Mutating a nanobody against 4a-hydroxytetrahydrobiopterin dehydratase

The target is 4a-hydroxytetrahydrobiopterin dehydratase from Marinifilum: MNILLEQGWSEIDSKLIKNYVLSDFTHAIKFINLIAEDAEKVDHHPDIKLYKYKNVRVTLTTHSKRRITEKDISLAKQIDKIFDSIN

The starting nanobody, numbered sequentially like the target: DVQLVESGGGLVQAGGSLRLSCAASGFLIKDNGMYWGRQAPGKGREWVSGILSDPSYKAYASSVKGRFTISRDNAKNTLYLQMNNLKPEDTALYYCVKETPDDEDDNDWGNIKYYWGQGTQVTVSS

Structure prediction before any mutation:
């Protein structure tokens, strides 16, 4: 099943990328902090960019492999769950 | 430079089949999600199908699901769209599409840039 594509993830040059629009700056910061908690638990860390005060871009790849691995896919799914919980 | 060259379009009767090809250069499709879009006369562009580097991750617009099959051949750097059971409403200019990161997202709400091919015309007669 194609859950990553249906959830709006793009794959560009071996990176999974998704842009989120939060309701305001405070929710964007909360989203980032919740992502950080899960990233620390699994020892796998996305690139995260906050821009235009409520927009968050998440980029996932496995740098040591220079490709997307199950760590990226699993964390991508978890980040979507986090977004749904606070949106 | 990124180039996407579509081929395989033509005139076909309703119920028929066509296979579209998109030859890519300037990047490796194996590392990228690839997409098909289309534009019917007098309408805006419409997403048709996408596929990630892992081909188990495919998606289709509801209007084509069950009739169209997207696939890739990484060795030939080529994307395909097998279109079966074609209908007159499938008549459109079909485009191969690649996304790229937008390094100037501070000026734009993080929009991803799109590279589009020139398109290949598919015409389905009733």

All structures and binding outcomes here are computed; none is measured.

1. Problem: Binder G33 in CDR1 pairs its backbone with target E11, and binder D108 in CDR3 grazes target Y51. Is a G33→T, D108→S mutant worth synthesizing for tighter binding? Solution: No, predicted binding is far worse. No reliable pose emerges; possibly threonine crowds the backbone pairing.

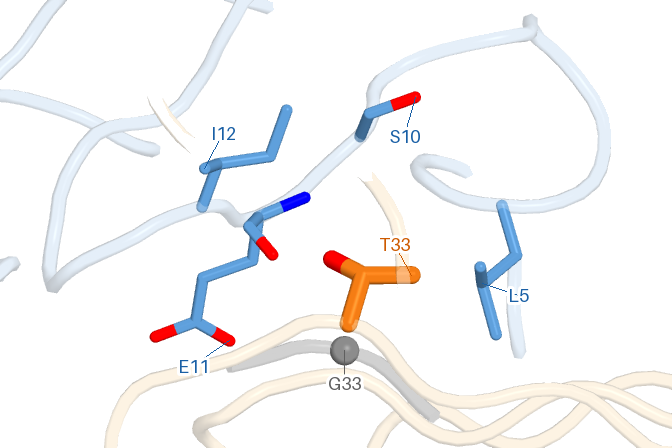
G33→T laid onto the earlier pose near target L5, S10, E11 and I12, with old side chains gray, new ones orange and target residues blue. These views use one predicted model apiece and draw its polar contacts as dashes; only those that persist from model to model count as bonds in the text.

2. Problem: Binder K58 in CDR2 brushes target N2 and L5; in CDR3, D105 has no steady partner and W109 grazes target Y51. How do K58→T, D105→Y and W109→Q look for binding? Solution: Poor; modelled binding deteriorates sharply. The pose is uncertain, and such faint contacts don't explain the loss.

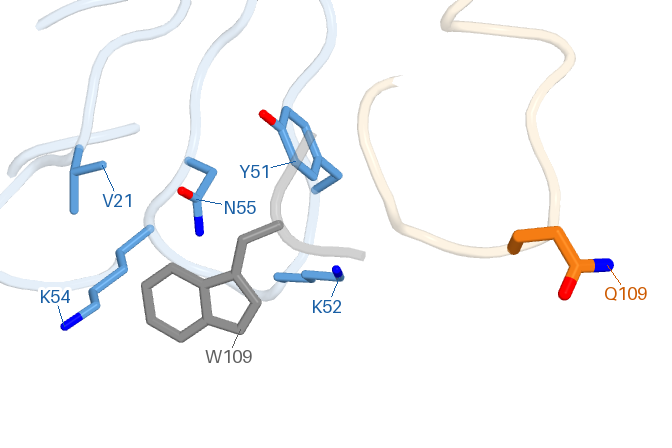
W109→Q laid onto the earlier pose near target Y51, K52 and K54.

3. Problem: Binder P101 in CDR3 rests against target I12. Assume P101→A is introduced. Is binding predicted to drop? Solution: No, it is predicted to rise, making this the running best. A101 only brushes target I12, I17 and R57, but binder D103 gains a salt bridge to target R57, and binder W109 settles against target Y51. Removing proline's constraint may let the loop adjust.

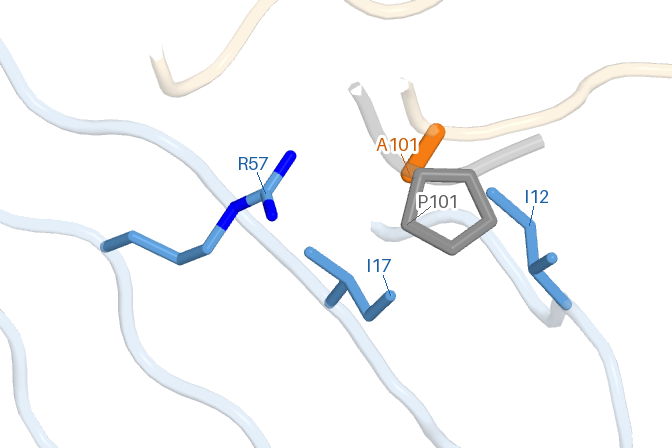
P101→A beside target I12, I17 and R57.

4. Problem: Binder A101 skims target I12, I17 and R57. Claim: the A101→V mutant and the running best bind about equally. True or false? Solution: True, as predicted here, so alanine stays. Valine makes the same light contacts, suggesting that its extra bulk adds little.

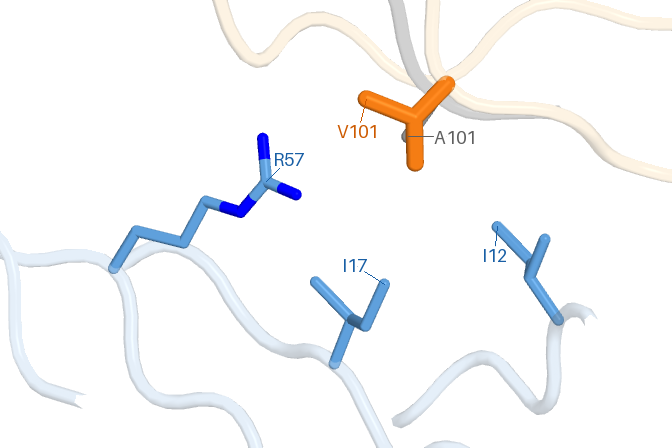
A101→V beside target I12, I17 and R57.

5. Problem: In CDR1, I29 has no steady partner, while D31 lies against target D13 and hydrogen-bonds with it and S14. In CDR3, E99 bonds to target S10 and touches I12. Is an I29→F, D31→S, E99→A mutant worth making? Solution: Likely yes; predicted binding improves, and it becomes the running best. F29 stays free, S31 keeps aspartate's contacts, and A99 retains only target I12. Binder N32 and G33 gain contacts with target I12 and E11, while CDR2 loses some with target N2 and L5. Shedding negative charge near acidic target E11 and D13 may help, though no mutation is isolated.

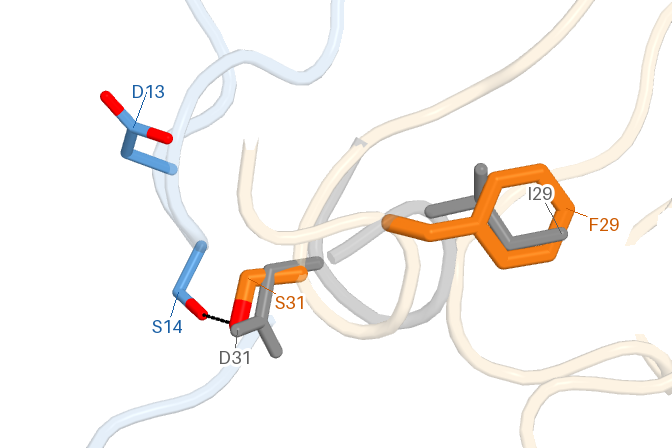
D31→S and I29→F with target D13 and S14.

6. Problem: Binder S53 in CDR2 hydrogen-bonds to target E11 through backbone and side chain; binder T100 in CDR3 grazes target I12. How do S53→K and T100→F look? Solution: Poor; computed binding falls steeply. K53 gains a bond to target S14 but loses the side-chain bond to E11, and F100 still only grazes target I12. Despite new binder contacts with target E6, the lost serine bond may matter more.

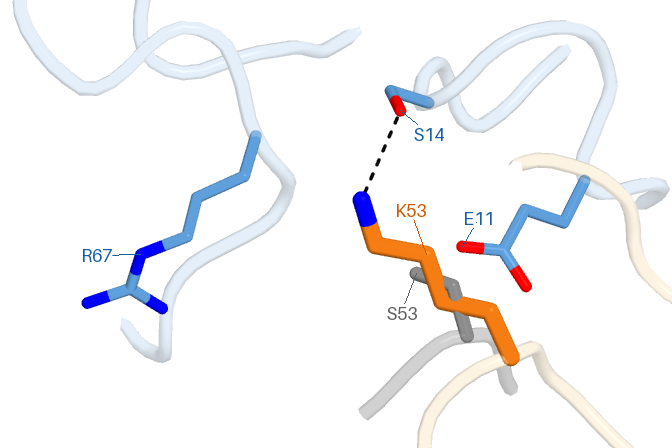
S53→K near target E11, S14 and R67.

7. Problem: Binder S53 bonds to target E11, and I112 in CDR3 skims a target patch including S10, I12 and I17. Given S53→Y and I112→Y, is binding predicted to drop? Solution: Yes, a large drop is predicted. Y112 engages that patch more closely, but the pose shifts, Y53 keeps only its backbone bond, and binder W109 loses packing against target K49 and Y51. Position 53 may lack room for a ring.

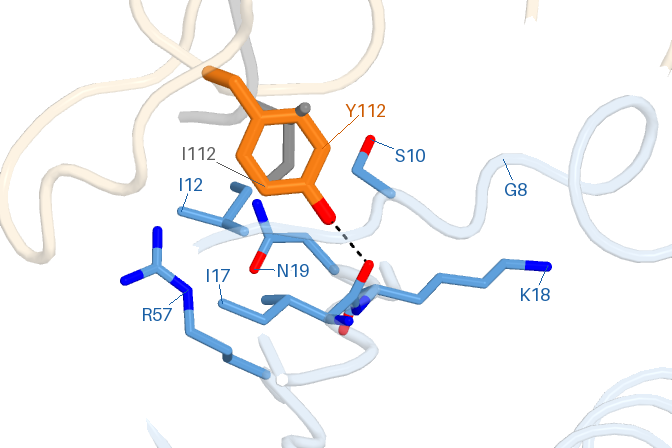
I112→Y near target S10, I12 and I17.

8. Problem: In CDR3, E104 has no steady partner, D108 brushes target K52, and W109 leans on target K49, Y51 and K52. Claim: E104→S, D108→P and W109→Y together leave binding about equal. True or false? Solution: True in the model, and the running best stands. P108 and Y109 merely graze target K49, while binder Y114 gains a hydrogen bond to target S10. Tryptophan's packing seems dispensable or compensated.

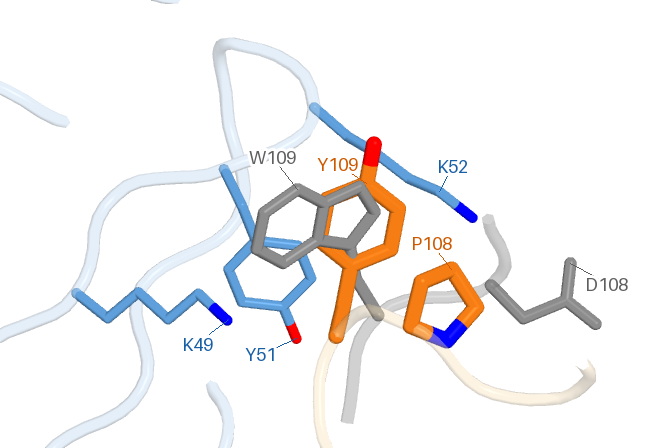
W109→Y and D108→P near target K49, Y51 and K52.

9. Problem: Binder N32 touches target I12 and hydrogen-bonds to D13; binder G33 bonds to target E11. Is an N32→T, G33→V mutant worth synthesizing? Solution: No, it is expected to bind far worse. There is no dependable pose. Branched side chains plausibly disrupt CDR1's close fit along the target strand.

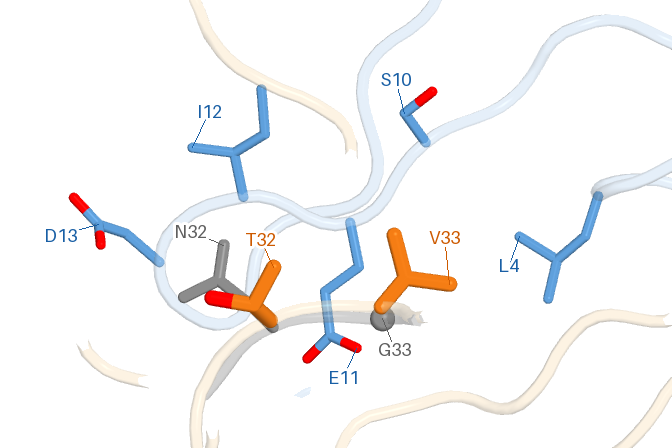
G33→V and N32→T near target E11, I12 and D13.

10. Problem: P55 in CDR2 has no steady partner, and the backbone of G110 in CDR3 bonds to target N19. How do P55→G and G110→Y look? Solution: Promising: predicted binding improves, and this becomes the running best. Y110 lies against target I17, and its backbone bonds to target R57. Binder Y35 gains a bond to target W9, and CDR2 adds packing against target I3 and I73, although binder S31 and N32 each lose a contact. The ring probably covers hydrophobic surface, but G55 may contribute too.

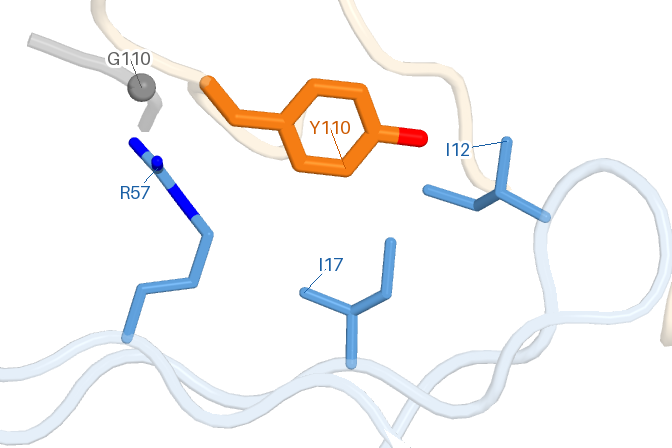
G110→Y beside target I12, I17 and R57.

11. Problem: Binder S31 contacts target D13 and S14. In CDR3, Y110 contacts target I17 and R57, and Y114 bonds to target S10. Assume S31→G, Y110→G and Y114→D. Does predicted binding drop? Solution: Yes, steeply. G31 keeps only backbone bonds, G110 just brushes target R57, and D114 has no steady partner. Stripping away packing and the bond to target S10 is a likely cause.

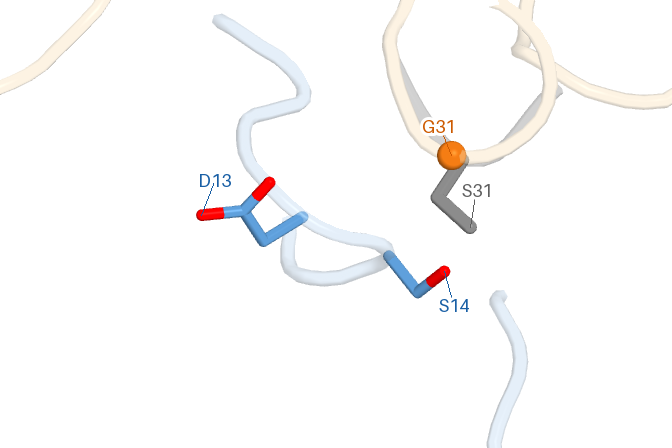
S31→G beside target D13 and S14.

12. Problem: Binder S53 and Y114 hydrogen-bond to target E11 and S10, respectively. Claim: an S53→Q, Y114→R mutant matches the running best. True or false? Solution: False; it is predicted to bind far worse. No trustworthy pose appears. Long, flexible replacements may fail to reproduce the geometry of those bonds.

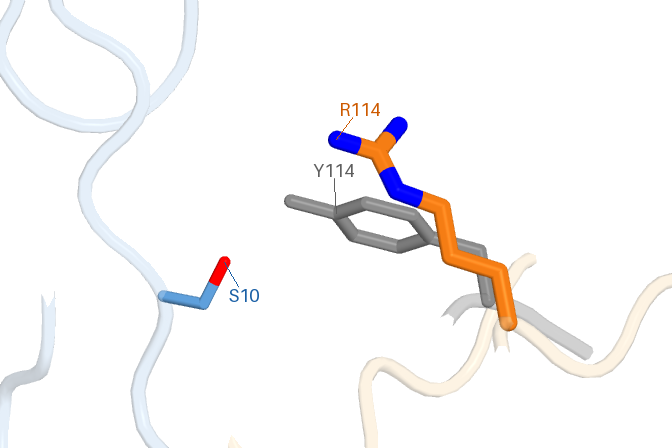
Y114→R laid onto the earlier pose near target S10.

13. Problem: Binder D108 grazes target K49 and R57, while binder Y110 and Y114 engage target I17, R57 and S10. Is a D108→Y, Y110→G, Y114→D mutant worth making? Solution: No, modelled binding is much weaker. The pose shifts, and each new residue makes only glancing contacts. A tyrosine at 108 apparently cannot replace those removed.

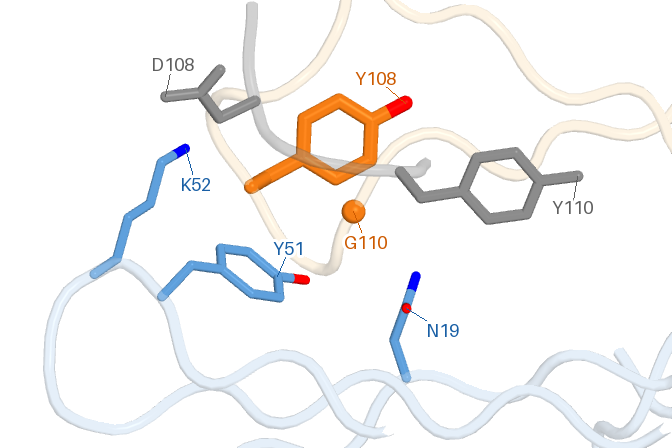
Y110→G and D108→Y near target N19, Y51 and K52, with the old binder laid onto the new pose.

14. Problem: Y35 in CDR1 covers target L4 and L5 and bonds to W9 and S10. In CDR2, G50 skims those leucines, and L52 meets target L4, E11 and I73. How do Y35→G, G50→S and L52→V look? Solution: Poor; predicted binding deteriorates greatly. In a shifted pose, G35 grazes target L4, S50 bonds to its backbone, and V52 meets target I68. Binder Y57 and A59 lose packing against target L4, suggesting that the hydrophobic cluster loosens.

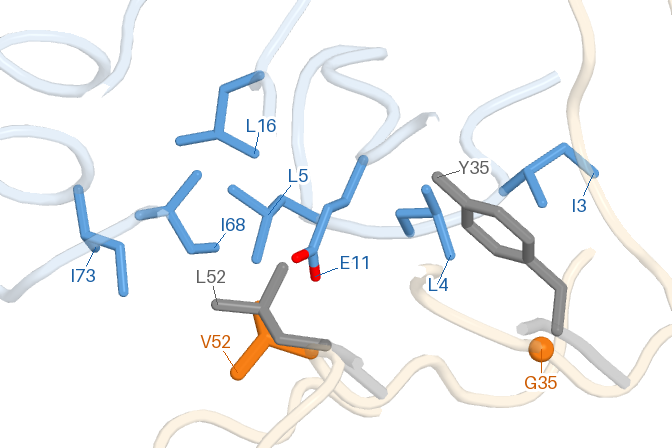
L52→V and Y35→G near target L4, L5, I68 and I73.

15. Problem: Binder N32 hydrogen-bonds to target D13, while G50 and I51 in CDR2 brush target L4. With N32→Y, G50→N and I51→V, is binding predicted to drop? Solution: Yes, the predicted loss is large. Y32 trades its bonds for packing against target I12 and D13, N50 presses on target L4, and V51 has no steady partner. Binder Y35 also loses its bond to target W9. Added bulk seems a poor substitute for well-placed hydrogen bonds.

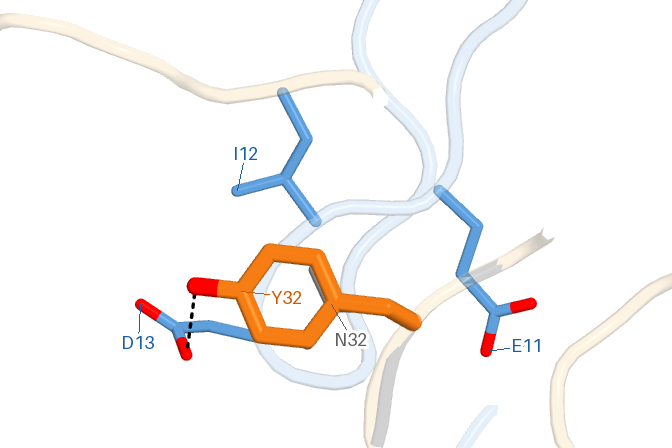
N32→Y beside target E11, I12 and D13.

16. Problem: Binder Y110 contacts target I17 and R57, and binder I112 covers target I12 and I17. Claim: a Y110→N, I112→L mutant binds about as well as the running best. True or false? Solution: False; computed binding is far worse. The pose is different, with N110 grazing target R67 and L112 grazing target N2 and L5. The original pair probably helps anchor CDR3.

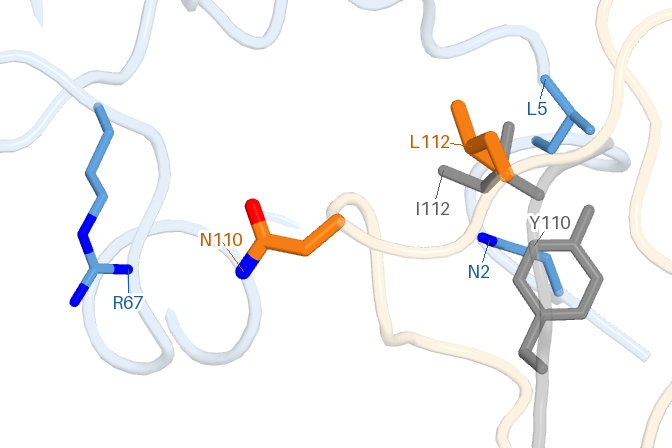
Y110→N and I112→L near target N2, L5 and R67, with the old binder laid onto the new pose.

17. Problem: Binder D106 in CDR3 makes no lasting target contact. Is D106→G worth synthesizing? Solution: No, predicted binding is far weaker, with no reliable pose. Contacts don't explain this; glycine may make the loop too flexible.

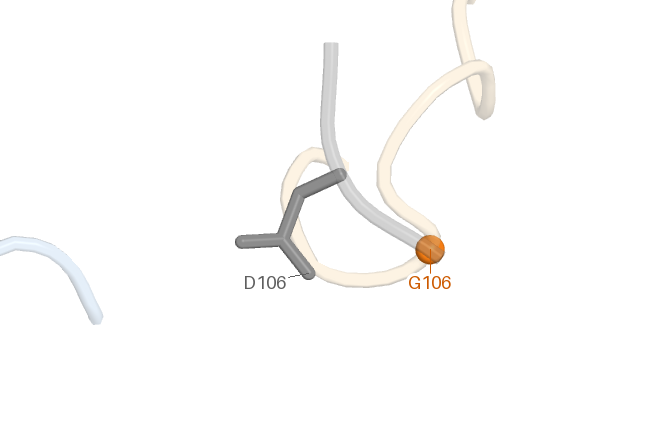
D106→G laid onto the earlier pose, with no target residue close enough to draw.

18. Problem: Binder T100 lightly touches target I12. How does T100→V look? Solution: Poor; modelled binding falls sharply. The nanobody sits differently, with V100 brushing target L5. So light a contact cannot explain the loss; since valine resembles threonine in shape, the hydroxyl may support the loop's structure.

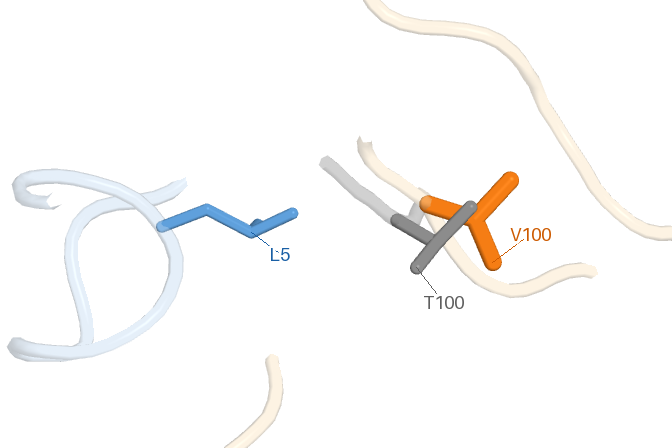
T100→V near target L5, with the old binder laid onto the new pose.

19. Problem: Binder S31 pairs its backbone with target D13 and S14, as binder G33 does with target E11. Assume S31→Q and G33→Y. Is binding predicted to drop? Solution: Yes, the model predicts a large drop and finds no convincing pose. Every mutant replacing G33 fares similarly, suggesting little room there, though each carries another mutation.

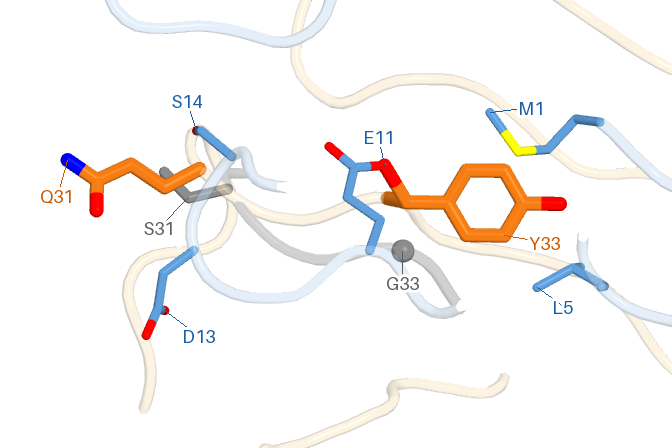
S31→Q and G33→Y near target E11, D13 and S14.

The best design overall is mutant 10, carrying I29→F, D31→S, P55→G, E99→A, P101→A and G110→Y: DVQLVESGGGLVQAGGSLRLSCAASGFLFKSNGMYWGRQAPGKGREWVSGILSDGSYKAYASSVKGRFTISRDNAKNTLYLQMNNLKPEDTALYYCVKATADDEDDNDWYNIKYYWGQGTQVTVSS

It is predicted to bind far better than the starting nanobody, with moderate confidence in its interface.

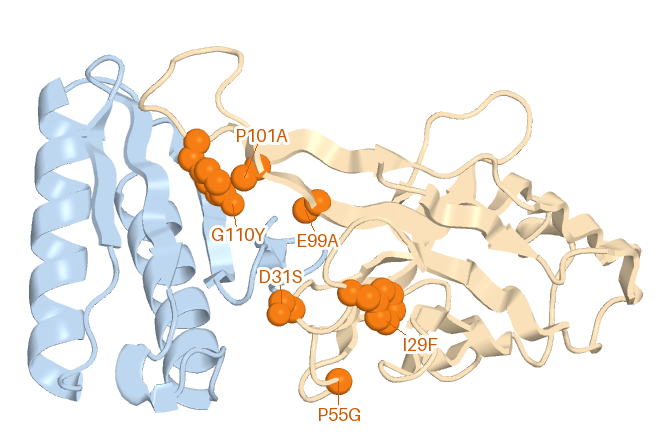
The final complex, with the target pale blue, the binder pale orange and side chains that differ from the start as orange spheres.

What does this target want? The predictions favor a binder whose CDR1 backbone pairs along target E11 to S14, with small polar S31, hydrogen-bonding N32 and glycine at 33. Hydroxyls on binder S53 and Y114 reach target E11 and S10. Hydrophobic binder Y35, W47, L52, Y57 and A59 cover target I3, L4, L5 and I73, while binder A99, aromatic Y110 and branched I112 cover target I12 and I17.

The predictions also favor alanine or valine over proline at binder position 101 and, less certainly, neutral residues at 31 and 99. They argue against enlarging 32, 33 or 53 and removing the rings at 35, 110 or 114, although that evidence comes from combined mutations. Single mutations argue for keeping polar T100 and D106 in the binder, despite how little they touch the target.